# Side-chain substitutions in a minibinder against the KH-like domain of Der

A tyrosine stands on a β-strand in the KH-like domain of the GTPase Der from Lachnoclostridium phytofermentans. Phenylalanines and valines share the strands with it, and arginines and a stretch of helix also contribute to the site addressed here by a helical minibinder of 91 residues. Every structure and outcome below is computed, and none comes from an experiment.

Target sequence: LRISTGVLNEIMMEATALQQPPSDKGKRLRLYYITQVAVKPPTFVIFVNDKELMHYSYTRYIENKIREAFGFSGTSLKFFIRERK

Starting binder sequence: QSPEALAASLTPRQFRRFFRRALRRLAERPSPALARYFISVAANMERRAEQRGIEFAALFSEGGGASFEAFLAFADSDEEDEDEDDDFFLQ

Predicted structure:
């Protein structure tokens, strides 16, 4: 299953609005963009301001939002976090 | 210029330049309007690639071969275009 870039970004932006990304030392995690780059297994890349702020728990939160929208039951999802400063 | 019109005019090389520049500007300063514009352009490029049977990730490969590794290499690249003949954001 491949999810379109537009739908992925709508899901991500809605998710960040519902539960704000973490902050540390006065810096708040910002997620700029998500896209799916592979389908077997489904693999996603998220661009952020600081990958060290992208904690595992928040990555799981984004994953759960994607699963709620598309299922993926029984399928592992892979996420790669890339930093752009 | 509308995201649809821009996406219709971009070659893959121009799109890669646009993609890189948009991410850089978003990293410099938060801009919800630019983020929405960037996502819309990218979504339109994805749609056009699918219509032609081309994988979206392939737009980021110099050799035309699609792979997630090629996309990650592109995403990690920070090469600047010192020749600013194609400035898509200064309108």
């Amino acid at each position: 299953l491949r999810i379109s870039t537009g739908v992925l970004n709508e899901i991500m932006m809605e998710a960040t609005a519902l539960q704000q990304p973490p902050s540390d030392k006065g810096k708040r995690l910002r997620l700029y963009y998500i896209t799916q780059v592979a389908v077997k297994p489904p693999t996603f890349v998220i661009f952020v301001n600081d990958k060290e702020l992208m904690h595992y728990s928040y990555t799981r939160y984004i994953e759960n939002k994607i699963r709620e929208a598309f299922g993926f039951s029984g399928t592992s999802l892979k996420f790669f976090i890339r930093e752009r400063k | 210029q509308s995201p649809e019109a821009l996406a219709a005019s971009l070659t893959p090389r121009q799109f890669r330049r646009f993609f890189r520049r948009a991410l850089r500007r978003l990293a410099e300063r938060p801009s919800p309007a630019l983020a929405r514009y960037f996502i819309s352009v990218a979504a339109n490029m994805e749609r056009r690639a699918e219509q032609r049977g081309i994988e979206f990730a392939a737009l980021f490969s110099e050799g035309g071969g699609a792979s997630f590794e090629a996309f990650l290499a592109f995403a990690d690249s920070d090469e600047e275009d010192e020749d600013e003949d194609d400035d898509f954001f200064l309108q």

In the starting model, binder helices 2 and 3 meet at that tyrosine, the target's Tyr33, while helix 5 lies across the neighbouring strands. Each mutant carries one substitution in the binder and is compared with the parent, meaning the best design up to that point.

## 1. Alanine 57 to isoleucine

Ala57, in binder helix 4, makes no lasting contact with the target. With isoleucine there, the mutant comes out ahead in the prediction and becomes the parent. Ile57 rests against target Val37, so the longer side chain probably covers a nonpolar surface that a methyl group cannot reach. Elsewhere, binder Phe68 gains contact with target Thr43, and binder Glu46 loses a hydrogen bond to target Thr5.

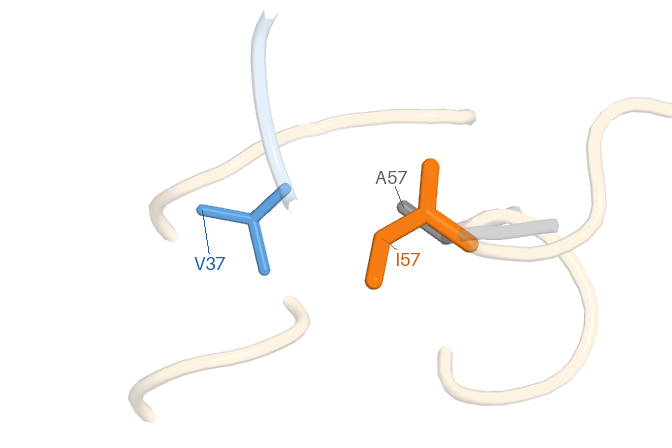
Binder alanine 57 (gray) to isoleucine (orange), with target Val37 in blue. Throughout, dashed lines are the polar contacts of just the one model drawn; only those that persist from model to model count as bonds in the text.

## 2. Alanine 35 to glutamine

Ala35 sits in binder helix 3 without a steady partner on the target. Glutamine is predicted to strengthen binding and is carried forward. Gln35 touches target Met13 and hydrogen bonds to the backbone of target Leu31 and Tyr32, while binder Arg36 also meets Met13. The likely advantage is an amide on a side chain long enough to reach exposed backbone groups.

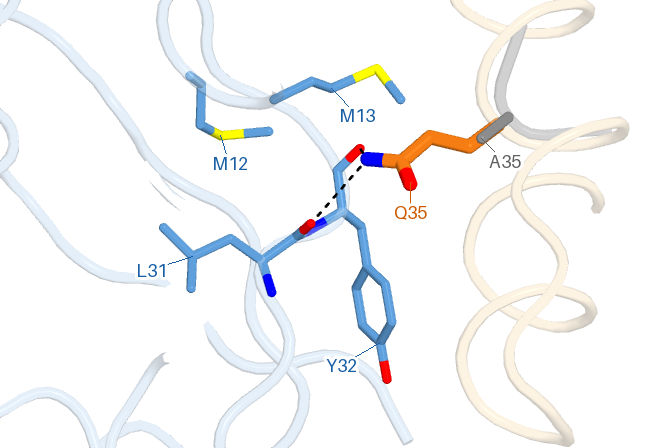
Alanine 35 to glutamine, shown with target Met12, Met13, Leu31 and Tyr32.

## 3. Leucine 72 to tyrosine

Leu72, in binder helix 5, lies against target Arg82. The tyrosine mutant is expected to be a weaker binder, so leucine stays. Tyr72 touches target Phe80 and Arg82 and hydrogen bonds to the arginine. These added contacts do not explain the result, though a rigid ring may fit this space less comfortably than leucine.

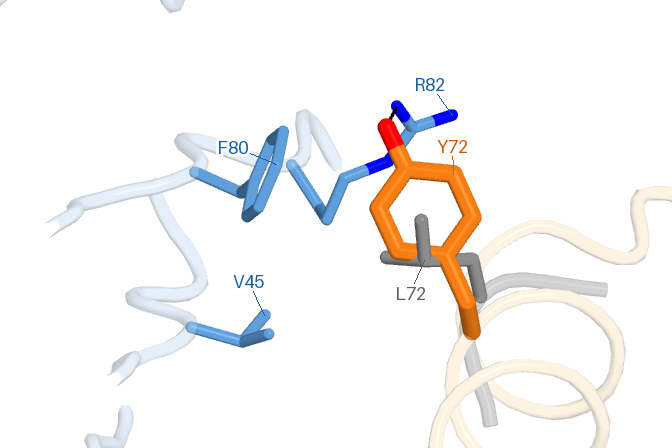
Leucine 72 to tyrosine, with target Val45, Phe80 and Arg82.

## 4. Arginine 36 to tyrosine

In the parent, Arg36 of helix 3 leans on target Met13. Tyrosine is predicted to be harmless but no help, and the parent is retained. Tyr36 has no persistent contact with the target, which suggests that the arginine's contact with the methionine contributes little.

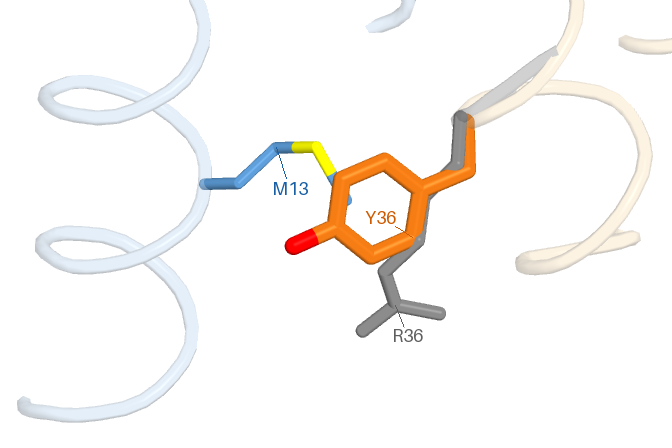
Arginine 36 to tyrosine, with target Met13.

## 5. Alanine 42 to serine

Ala42, in binder helix 3, sits against target Tyr33. Serine is predicted to boost binding, and this mutant takes over as parent. Ser42 keeps the contact and adds a hydrogen bond to the tyrosine, probably because it supplies a hydroxyl with very little extra bulk. Binder Glu46 also regains its hydrogen bond to target Thr5, while binder Ile39 loses touch with target Met13 and Tyr33.

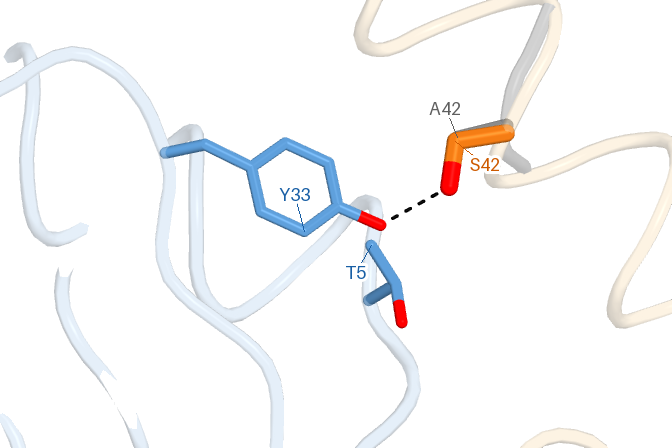
Alanine 42 to serine, alongside target Thr5 and Tyr33.

## 6. Phenylalanine 38 to arginine

One helical turn away, binder Phe38 also presses against target Tyr33. Arginine is predicted to weaken binding severely and is dropped. The mutant cannot be placed on the target with confidence, so its contacts are unknown. A plausible reading is that a flexible, charged side chain is a poor replacement for an aromatic ring in a closely packed part of the interface.

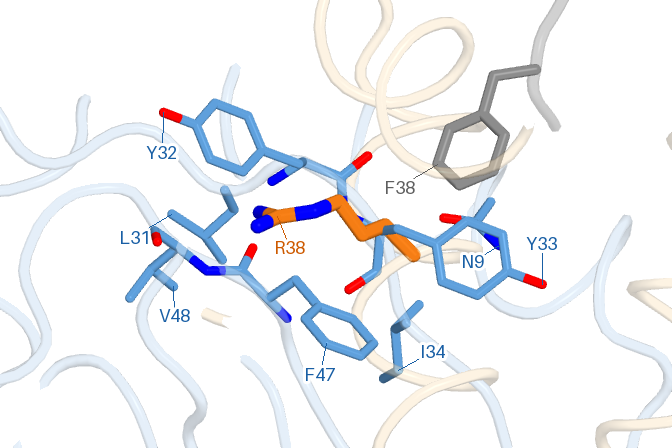
Phenylalanine 38 to arginine, with the mutant laid onto the parent's pose near target residues including Tyr32, Tyr33 and Phe47.

## 7. Phenylalanine 68 to methionine

Phe68, in binder helix 5, covers target Val37, Thr43 and Phe80. The methionine mutant is expected to be a stronger binder and becomes the parent. Met68 touches the same residues, and binder Leu72 now reaches target Phe80. Methionine is slimmer and more flexible than phenylalanine, which may let the helix settle more snugly onto the strands.

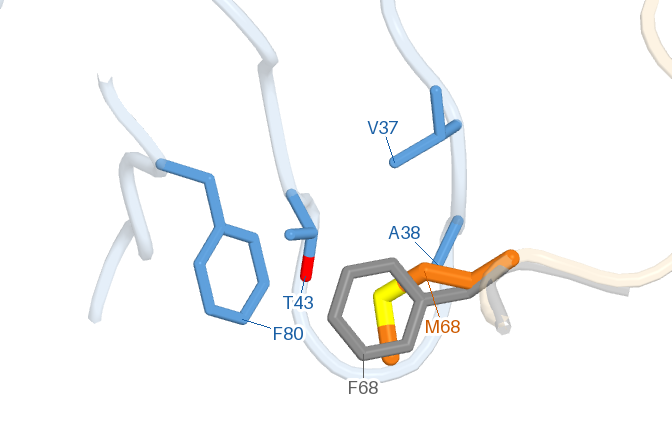
Phenylalanine 68 to methionine, with target Val37, Ala38, Thr43 and Phe80.

## 8. Aspartate 78 to glutamate

Asp78, in the loop after binder helix 5, only grazes target Arg84. Glutamate leaves predicted binding about the same and is not adopted. Glu78 finds no stable partner, and the backbone hydrogen bond between binder Ala27 and target Arg30 disappears. This loop position seems too peripheral for the length of its acidic side chain to matter.

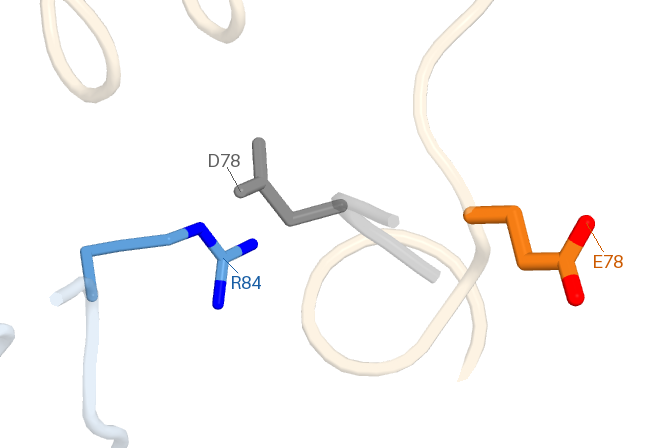
Aspartate 78 to glutamate, with target Arg84.

## 9. Glutamate 46 to tyrosine

Glu46, in binder helix 3, forms a salt bridge with target Arg2, lies against Ser4 and Thr5, and hydrogen bonds to both the backbone and side chain of that threonine. The tyrosine mutant comes out far behind in the prediction and is discarded. Tyr46 holds no steady contact, the binder shifts, and its Leu26 and Ala27 lose their backbone hydrogen bonds to target Arg30. The carboxylate appears to anchor the pose at the start of a target helix, where free backbone NH groups typically welcome a negative charge.

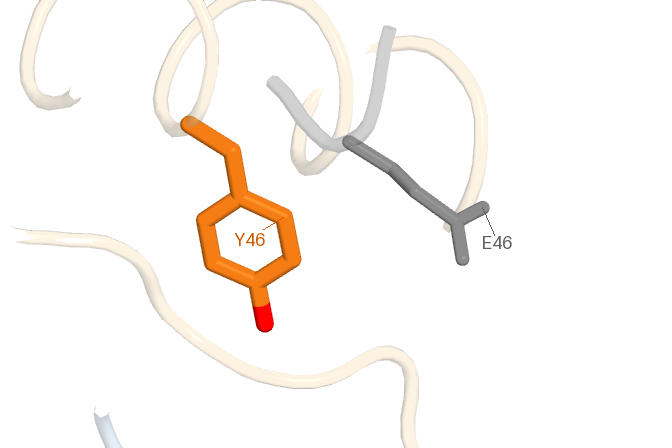
Glutamate 46 to tyrosine, with the parent laid onto the new pose and no target residue near enough to draw.

## 10. Leucine 26 to tryptophan

Leu26, in binder helix 2, touches target Tyr32 and makes a backbone hydrogen bond to target Arg30. Tryptophan is predicted to be very harmful, so the parent stands. Trp26 still meets the tyrosine, but the hydrogen bond is gone, as is the packing of binder Ala27 against target Arg84 and of binder Gln35 against target Tyr32. The bulky indole probably pushes its neighbours out of position.

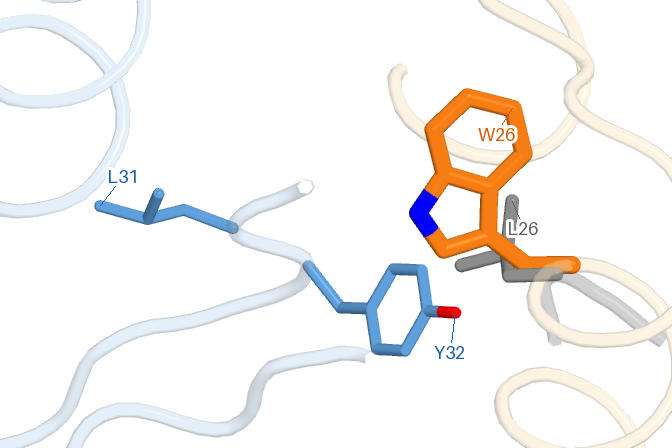
Leucine 26 to tryptophan, beside target Leu31 and Tyr32.

## 11. Isoleucine 57 to glutamine

The parent's Ile57 contacts target Val37 from helix 4. Glutamine comes out level in the prediction, and isoleucine is kept. Gln57 preserves that contact and hydrogen bonds to the backbone of target Gln36, while binder Glu46 loses its salt bridge to target Arg2. Gain and loss may cancel, or reaching the valine, which alanine fails to do, may be what chiefly counts.

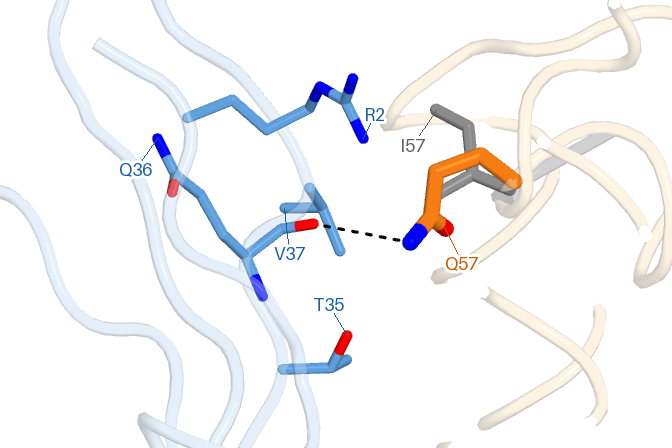
Isoleucine 57 to glutamine, with target Arg2, Thr35, Gln36 and Val37.

## 12. Glutamate 50 to aspartate

Glu50, in binder helix 3, has its own salt bridge to target Arg2. Shortening it to aspartate is predicted to be neutral, and the parent is unchanged. Asp50 no longer holds on to the target. Binder Gln35 gains contact with target Met13, while binder Ala27 loses target Tyr32 and binder Glu46 loses a hydrogen bond to target Thr5. The bridge from position 50 seems dispensable, as ion pairs exposed to water often are.

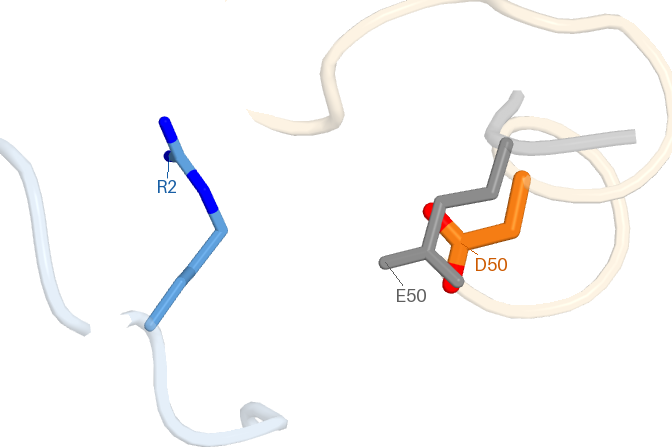
Glutamate 50 to aspartate, with target Arg2.

## 13. Phenylalanine 19 to glutamate

From binder helix 2, Phe19 nestles against target Tyr33 and Phe47. Glutamate is predicted to diminish binding sharply and is not kept. Glu19 scarcely reaches either ring. Binder Glu46 loses its salt bridge, although binder Ala75 and Ser77 gain contacts with target Arg82 and Arg84, respectively. The substitution likely both breaks up an aromatic cluster and places a charge against a largely nonpolar surface.

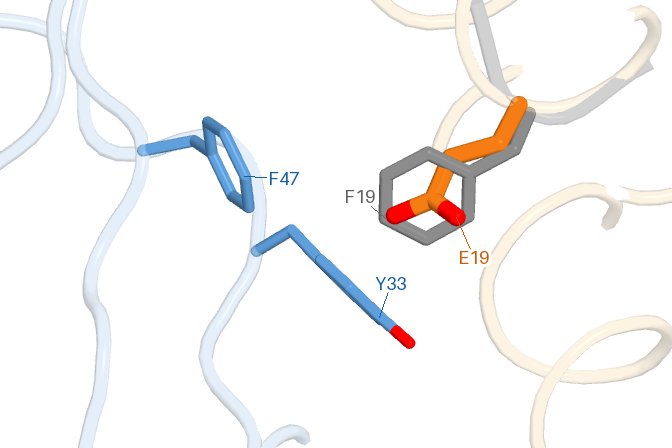
Phenylalanine 19 to glutamate, with target Tyr33 and Phe47.

## 14. Leucine 72 to alanine

In the current parent, Leu72 rests on target Phe80. Alanine comes out behind in the prediction, and leucine again remains. Ala72 merely brushes target Arg82, and packing is lost between binder Phe71 and target Thr35 and between binder Asp76 and target Arg82. Since tyrosine also trails leucine, the position appears to suit a nonpolar side chain of medium size.

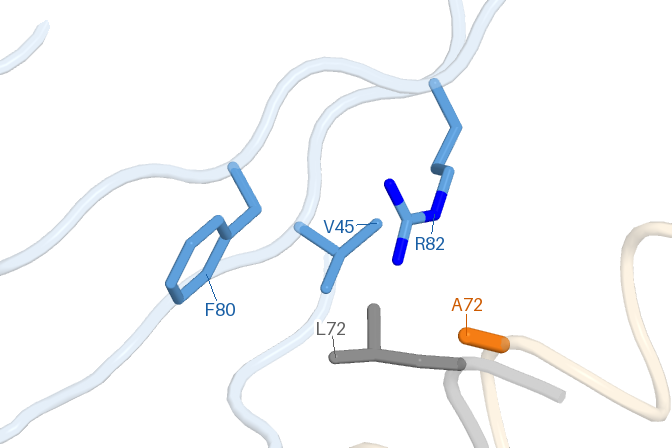
Leucine 72 to alanine, with target Val45, Phe80 and Arg82.

## 15. Phenylalanine 71 to glutamine

Phe71, in binder helix 5, spans target Thr35, Val37, Val45 and Phe47. The glutamine mutant is expected to be a much weaker binder and is set aside. Of those partners, Gln71 retains only Val37. Binder Met68 loses target Phe80, and target Arg84 loses binder Ala27 while gaining a backbone hydrogen bond with binder Ser77. A narrow, polar side chain presumably cannot cover this broad hydrophobic patch.

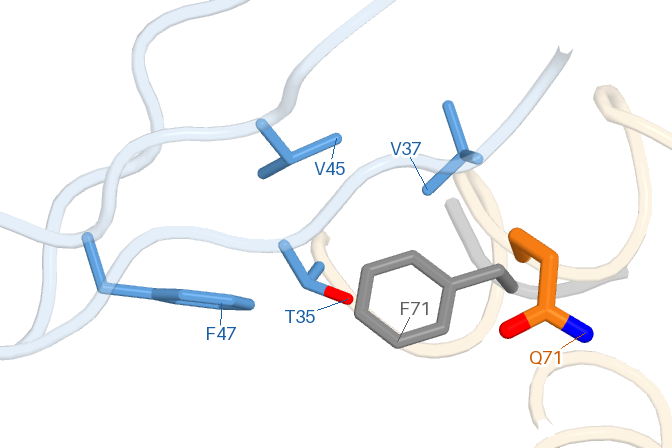
Phenylalanine 71 to glutamine, with target Thr35, Val37, Val45 and Phe47.

## 16. Glutamate 46 to arginine

This substitution reverses the charge of binder Glu46, which pairs with target Arg2, touches Ser4 and hydrogen bonds to Thr5. It is predicted to weaken binding greatly, and glutamate stays. Arg46 puts its positive charge near target Arg2, and the pose shifts. Binder Ala27 loses its contacts with target Arg30 and Arg84, and binder Met68 leaves target Thr43. Repulsion may contribute, but uncharged tyrosine also falls far behind, so loss of the carboxylate is the likely common cause.

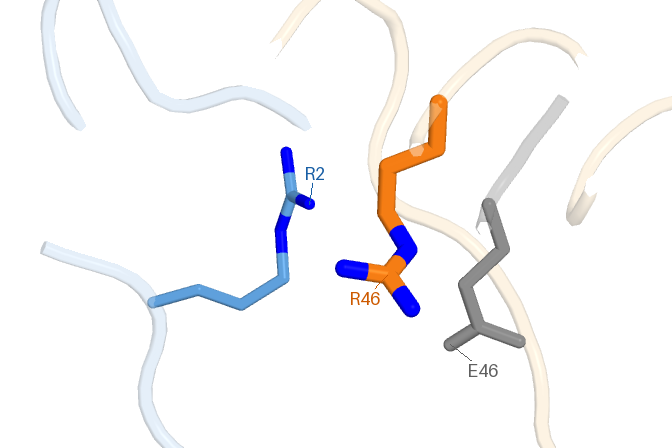
Glutamate 46 to arginine, with the parent laid onto the new pose and target Arg2 drawn.

## 17. Alanine 75 to leucine

Ala75, in binder helix 5, touches target Phe47 and makes a backbone hydrogen bond to target Arg84. Leucine is predicted to be harmful and is not carried forward. Leu75 keeps both contacts and adds target Arg82, and binder Ile39 regains target Tyr33. In binder helix 2, however, Leu23 loses target Tyr32, and Leu26 and Ala27 lose their backbone hydrogen bonds to target Arg30. Extra bulk here may pry that helix from its seat.

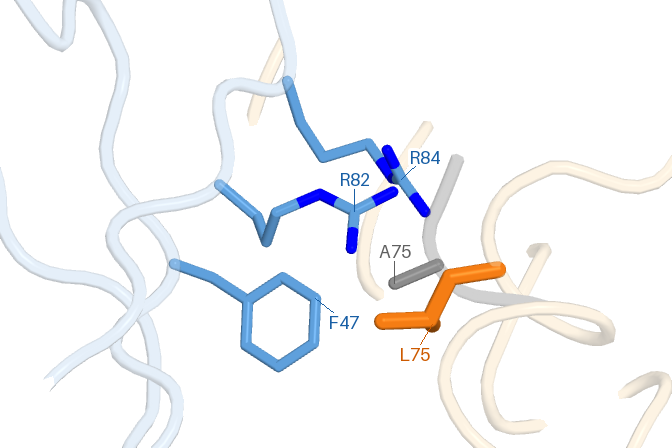
Alanine 75 to leucine, with target Phe47, Arg82 and Arg84.

## The final design and what the target wants

The best design of the series combines alanine 35 to glutamine, alanine 42 to serine, alanine 57 to isoleucine and phenylalanine 68 to methionine. It comes out far ahead of the start in the prediction, and its interface is modelled with confidence.

Final binder sequence: QSPEALAASLTPRQFRRFFRRALRRLAERPSPALQRYFISVSANMERRAEQRGIEFIALFSEGGGASMEAFLAFADSDEEDEDEDDDFFLQ

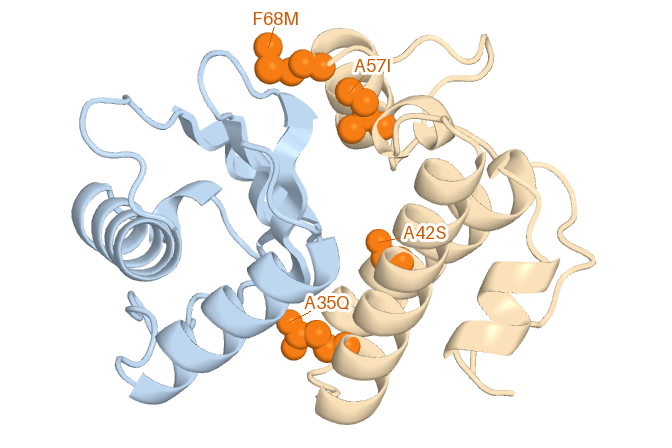
The whole final complex, with the target in pale blue, the binder in pale orange and the side chains that differ from the start as orange spheres.

The predictions favor a binder with an aromatic core: Phe19 and Phe38 against target Tyr33, and Phe71 over target Val37, Val45 and Phe47. They also strongly favor binder Glu46 as a polar anchor at target Arg2 and Thr5.

Around that core, they prefer a small hydroxyl at binder position 42, an amide that reaches the target backbone at 35, a flexible hydrophobic side chain at 68 and a medium-sized one at 72. Position 57 does best with enough length to reach target Val37, whether from isoleucine or glutamine. Binder positions 36, 50 and 78 tolerate the substitutions tried.

The predictions argue against polar or charged replacements for the core phenylalanines, against giving up the carboxylate at binder position 46, against trimming 72 to alanine, and against extra bulk at 26, 72 or 75, even where the larger side chain makes new contacts of its own.